Editing an antibody against a Streptomyces acyl carrier protein

The target is an acyl carrier protein from Streptomyces lavendulae: MTTEDFGEDIESIRRWVADKLIEIISELLRRDVRDVNPKTGLECELELDSIHRVELSTRISRICGISAEVEEMDDAETFGQLTEIIAQAVSTASKKRDGIRNA

The starting binder is an antibody Fv: VH: EVQLQQSGPELVKPGASVKMSCKASGYLFSFFYMHWVKQKPGQGLEWIGYIKPISGDIKYNEKFKGKATLTSDKSSSTAYMELSSLTSEDSAVYYCARGKLMNYWGQGTLVTVSA VL: DIVMTQSPATLSVTPGDRVSLSCRASQSVKHEFHWYRQKSHESPRLLIKYASVSYSGIPSRFSGSGSGSDFTLSINSVEPEDVGVYYCQNSLNNTYTFGSGTKLEIK

Binder residues carry H: for the heavy chain or L: for the light chain, and target residues have no prefix. Numbering runs sequentially along each chain, without an antibody scheme.

The site is mostly helical and strongly acidic. Its E71, E72, D74, D75 and E77 meet both antibody chains, with salt bridges from H:R98 to E72, H:K52 to E77, and L:K49 to E71 and D74. CDR-H1 also reaches E84, I85 and Q88, while the light chain covers S50, I51 and V54.

All structures and binding changes here are computed predictions, not measurements. Each round edits the working design, meaning the best so far, and only improvements carry forward.

In round 1, introducing H:I54A + L:Y55M lowers the binder's predicted affinity. Alanine gives up a faint CDR-H2 contact with Q81, while methionine in CDR-L2 rests on E71 as tyrosine does. Elsewhere, H:Y33 loses its backbone hydrogen bond to D75, so the cost may partly lie in how the heavy chain settles.

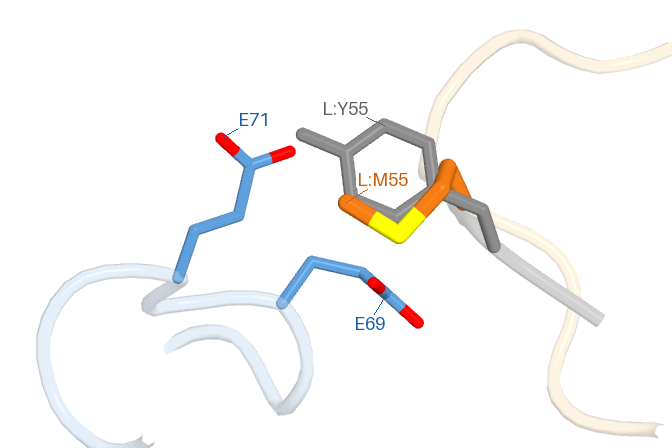
L:Y55M is shown with E69 and E71, the old side chain in gray, the new one in orange and target residues in blue. These views use one predicted model apiece and draw its polar contacts as dashes; the description keeps to bonds found in a majority of the models.

The thing to know about round 2's H:F32L + H:N103S is that it weakens the modelled interaction. Leucine in CDR-H1 still lies against E72 and D75, and serine in CDR-H3 still grazes E71. The clearer change is in the light chain, where L:S56 leaves E71 for E69, possibly a poorer arrangement.

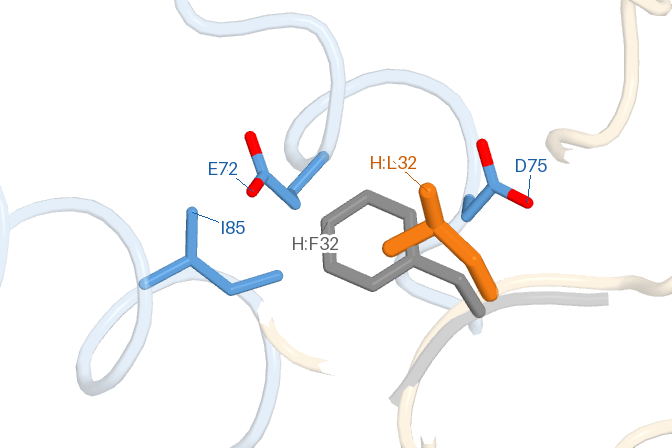
H:F32L is shown with target E72, D75 and I85.

In round 3, computed affinity following H:G99F + H:Y104F turns out far lower. In place of a glycine that only brushes D75, H:F99 presses against E71, E72 and D75, while position 104 loses its faint touch on E72. The salt bridge from H:R98 to E72 disappears, suggesting that new bulk in CDR-H3 displaces something more valuable than the packing it adds.

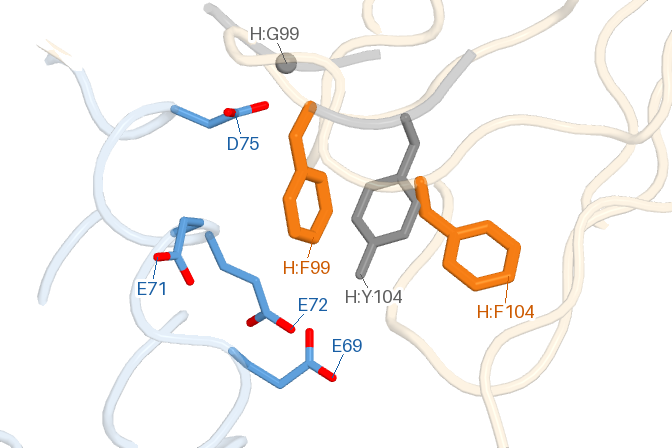
H:G99F + H:Y104F is shown with target E69, E71, E72 and D75.

With H:R98L + L:Y55V in place for round 4, the binder is predicted to underperform the working design by a wide margin. The edits remove the charge that pairs with E72 and the ring that rests on E71. The variant cannot be reliably placed on the target, so blaming the missing salt bridge is only an inference.

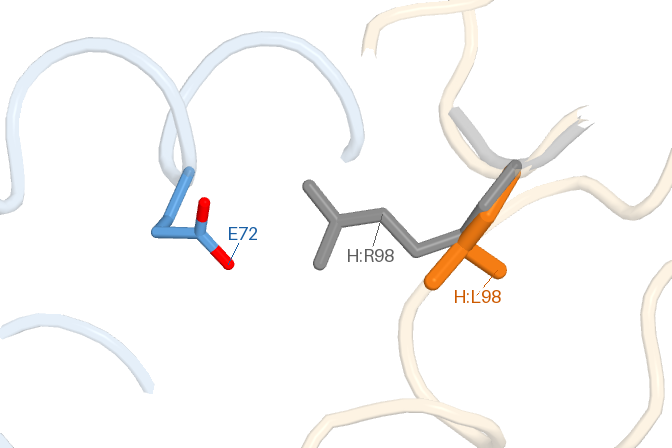
H:R98L is shown with target E72, the variant laid onto the earlier design's pose.

In round 5, the predicted affinity conferred by H:Y27E + H:L101N exceeds that of the working design. In CDR-H3, asparagine hydrogen-bonds to D74 where leucine merely leans on it, and an amide is a natural partner for a carboxylate. In CDR-H1, position 27 trades a marginal contact with E72 for packing on Q88. H:L28 also gains I85, and H:F31 and H:I54 settle against Q81. Either edit could be responsible, and both carry forward.

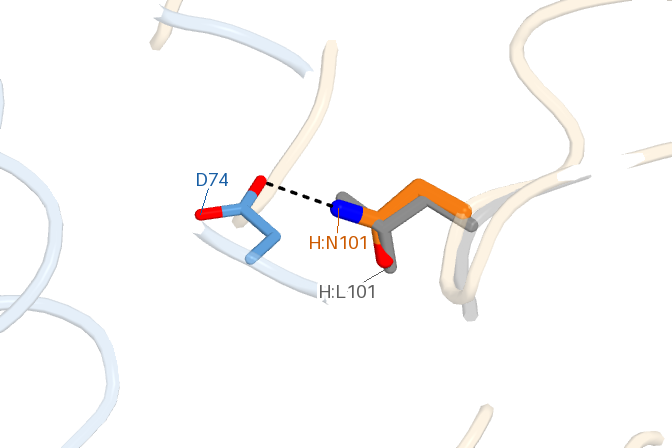
H:L101N is shown with target D74.

Introducing H:Y33F + L:Y55W in round 6 lowers the expected affinity. Phenylalanine in CDR-H1 keeps the backbone hydrogen bond to D75 but has no hydroxyl to offer E77. The larger tryptophan sits on E69 instead of E71, and neighbouring L:S56 loses its hydrogen bonds to E71. Even swaps between aromatic residues can cost polar contacts.

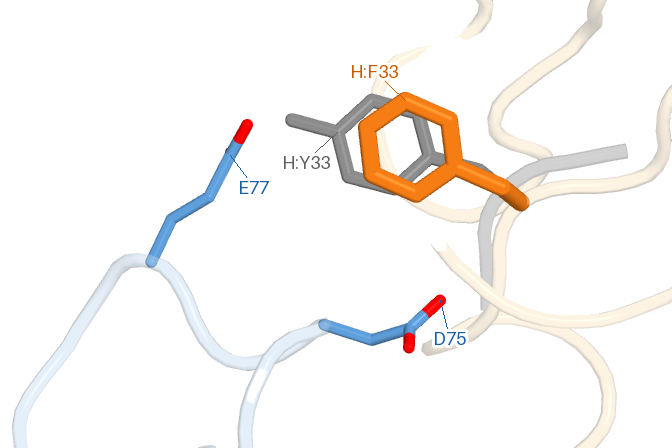
H:Y33F is shown with target D75 and E77.

Round 7 brings H:E27F + H:L28I, which greatly weakens the predicted interaction. Position 27 leaves Q88 and only skims E72, while isoleucine keeps just a trace of leucine's contact with E84 and none with I85. H:F32 also loses I85, and H:I54 loses Q81. CDR-H1 seems to fit this helix less well despite becoming more hydrophobic.

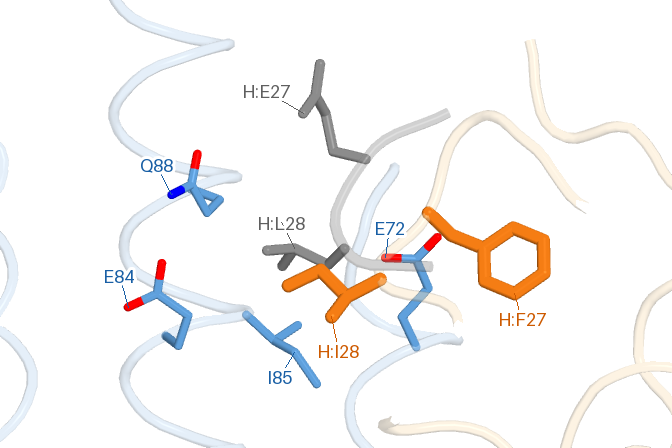
H:E27F + H:L28I is shown with target E72, E84, I85 and Q88.

In round 8, modelled affinity following H:L28V + L:K49M turns out lower. The shorter valine falls away from E84 and I85. Methionine, at a framework position, lies against V70 and E71 but cannot reproduce lysine's salt bridges to E71 and D74. H:F29 picks up I85 and Q88, apparently without making up the loss.

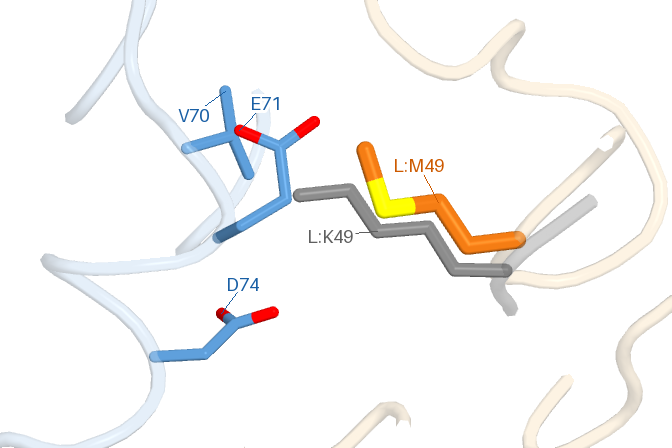
L:K49M is shown with target V70, E71 and D74.

With H:E27F + H:F32L in place for round 9, the binder underperforms the working design in the prediction. Phenylalanine at 27 again gives up Q88, and leucine at 32 retains D75 but loses E72 and I85. The broad ring at 32 may be better at spanning the acidic stretch and the neighbouring helix.

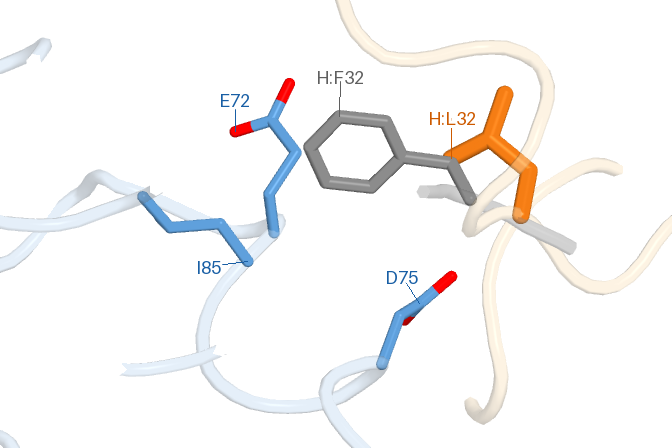
H:F32L is shown with target E72, D75 and I85.

In round 10, the computed affinity conferred by H:S55Y + L:K49N trails that of the working design. Tyrosine extends from CDR-H2 to lie on E77 and hydrogen-bond to Q81, where serine hardly reaches E77. Asparagine at L:49, however, makes no lasting contact, and H:Y33 loses its bond to E77. The missing lysine salt bridges plausibly outweigh whatever the tyrosine adds.

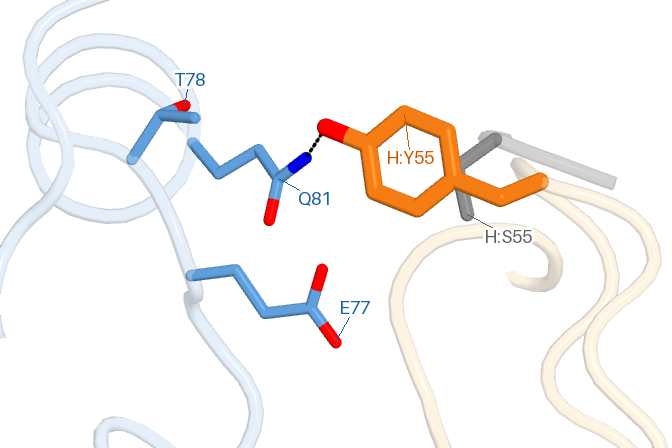
H:S55Y is shown with target E77, T78 and Q81.

Introducing H:F32Y + H:N103S in round 11 keeps predicted affinity about the same. Tyrosine covers E72, D75 and I85 just as phenylalanine does. Serine drops the hydrogen bond that H:N103 makes to the E71 backbone in the working design, while H:Y104 gains packing on E72. Since H:N103S also appears in round 2, suspicion there leans toward the leucine, though the backgrounds differ. Neither edit is kept.

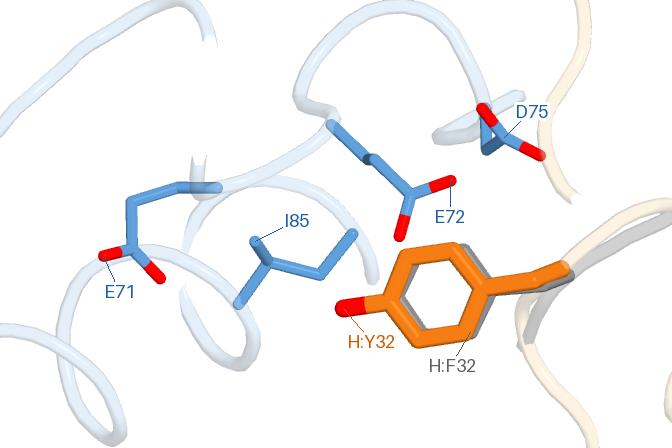
H:F32Y is shown with target E71, E72, D75 and I85.

The thing to know about round 12's H:R98L + H:Y104F is that it sharply weakens the modelled interaction. Arginine's charge and the hydroxyl of H:Y104 both vanish from beside E72, and no trustworthy complex emerges. Rounds 4 and 12 share H:R98L, which points to the salt bridge, although that edit is never tested alone.

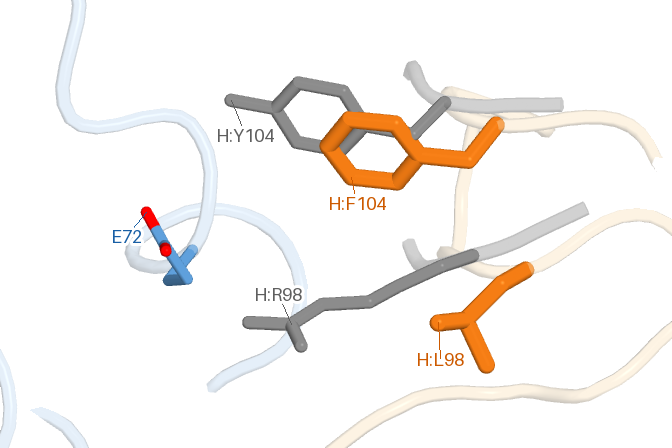
H:R98L + H:Y104F is shown with target E72.

In round 13, expected affinity following H:N103Y + L:V53E turns out much lower. Beforehand, H:N103 bonds to the E71 backbone and L:V53 in CDR-L2 rests on V54. Afterwards, the structure is too uncertain for contacts to explain the result. A large ring might crowd CDR-H3, and glutamate may suit neither hydrophobic V54 nor the acidic surroundings.

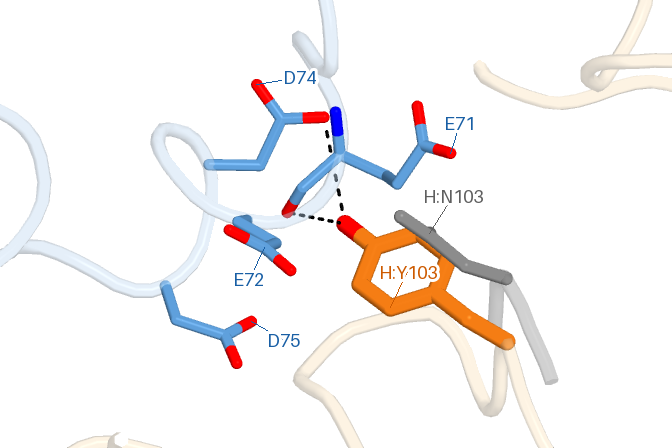
H:N103Y is shown with target E71, E72, D74 and D75.

With H:E27Y + L:Y55M in place for round 14, the binder is predicted to underperform the working design. Restoring tyrosine at H:27 forfeits Q88, and methionine at L:55 no longer holds against E71. L:K49 also loses its salt bridge to E71, so the L:Y55 ring may help position that glutamate in this design.

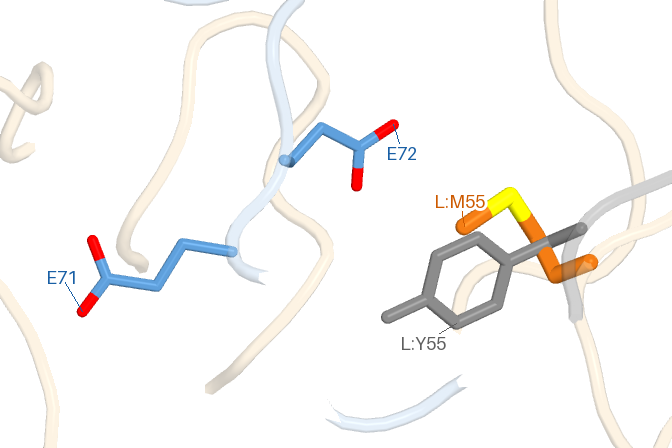
L:Y55M is shown with target E71 and E72.

In round 15, the modelled affinity conferred by H:I54V + L:V53A roughly equals that of the working design. Valine loosens the contact with Q81, alanine still reaches target V54, and L:S56 gains packing on A68 and E71. This modest trimming appears tolerated, but the edits are not carried forward.

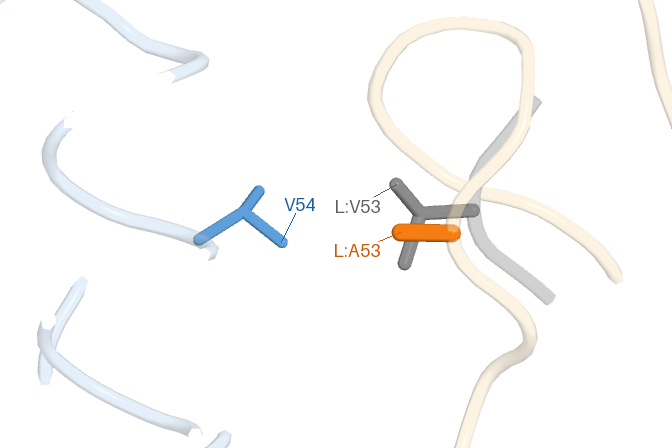
L:V53A is shown with target V54.

Introducing H:Y33R + L:E32N in round 16 lowers predicted affinity steeply. Arginine keeps the backbone bond to D75 and adds a salt bridge to it, but abandons tyrosine's hydrogen bond to E77. Asparagine in CDR-L1 loses the hydrogen bond to S50, and CDR-H1 sheds contacts with Q81, I85 and Q88. Extra positive charge is no guarantee of a gain, even on an acidic surface.

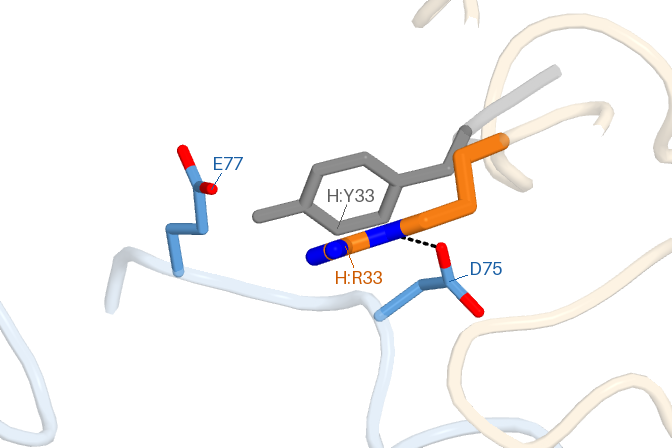
H:Y33R is shown with target D75 and E77.

Round 17 brings H:F31Y + L:S56L, which strengthens the predicted interaction. Tyrosine in CDR-H1 preserves the ring's contacts with Q81, E84 and I85, and its hydroxyl may suit that partly polar patch. Leucine in CDR-L2 gives up serine's side-chain hydrogen bond to E71, keeps the backbone one and adds hydrophobic packing on A68. H:Y33 also settles onto D75. The edits' shares cannot be separated, and both join the working design.

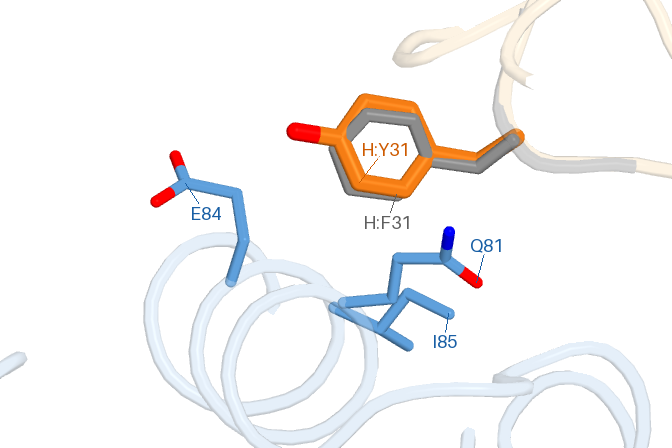
H:F31Y is shown with target Q81, E84 and I85.

In round 18, computed affinity following H:E27Y + L:Y55M turns out lower. As in round 14, the edited positions let go of Q88 and E71, and the salt bridge from L:K49 to E71 breaks. The updated working design does not absorb these losses.

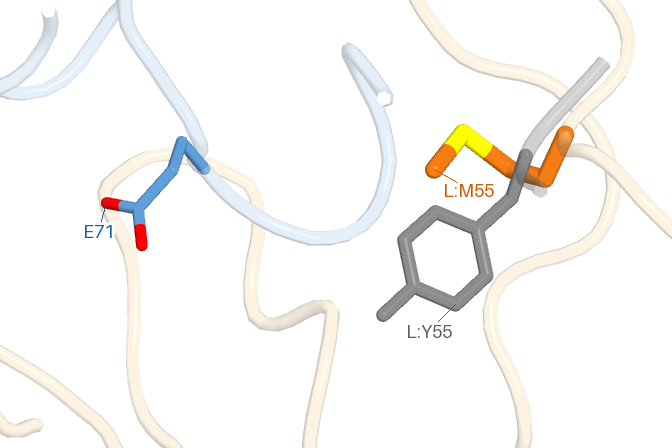
L:Y55M is shown with target E71.

The best design overall comes from round 17 and carries H:Y27E + H:F31Y + H:L101N + L:S56L. It is predicted to bind better than the starting antibody, with a confidently modelled interface.

Its sequence is: VH: EVQLQQSGPELVKPGASVKMSCKASGELFSYFYMHWVKQKPGQGLEWIGYIKPISGDIKYNEKFKGKATLTSDKSSSTAYMELSSLTSEDSAVYYCARGKNMNYWGQGTLVTVSA VL: DIVMTQSPATLSVTPGDRVSLSCRASQSVKHEFHWYRQKSHESPRLLIKYASVSYLGIPSRFSGSGSGSDFTLSINSVEPEDVGVYYCQNSLNNTYTFGSGTKLEIK

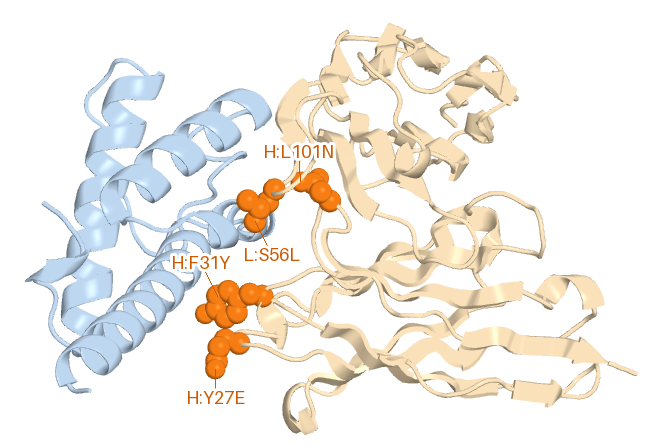
The whole final complex is shown with the target in pale blue, the binder in pale orange and side chains that differ from the start as orange spheres.

For this target, the predictions favor well-placed positive charges and hydrogen-bond donors along the acidic stretch: H:R98 at E72, L:K49 at E71 and D74, H:K52 at E77, H:N101 at D74, and H:Y33 with its hydroxyl at E77. The backbones of H:Y33 and H:K100 hold D75. Because edits come in pairs, preferences at single positions remain inferences.

Around that core, they favor a CDR-H1 that lies along the helix from Q81 to Q88, with glutamate at H:27, leucine at H:28 and aromatic rings at H:31 and H:32. In the light chain, they favor tyrosine at L:55 against E71, leucine at L:56 against A68, a small hydrophobic side chain at L:53 against V54, and L:E32 bonded to S50.

The changes to avoid, by the same predictions, are neutralizing H:R98 or L:K49, replacing H:Y33 or L:Y55, and putting large rings at H:99 or H:103. Also suspect are a return to an aromatic residue at H:27, beta-branched side chains at H:28, leucine at H:32 and negative charge at L:53. New contacts fare best when the existing salt bridges stay intact.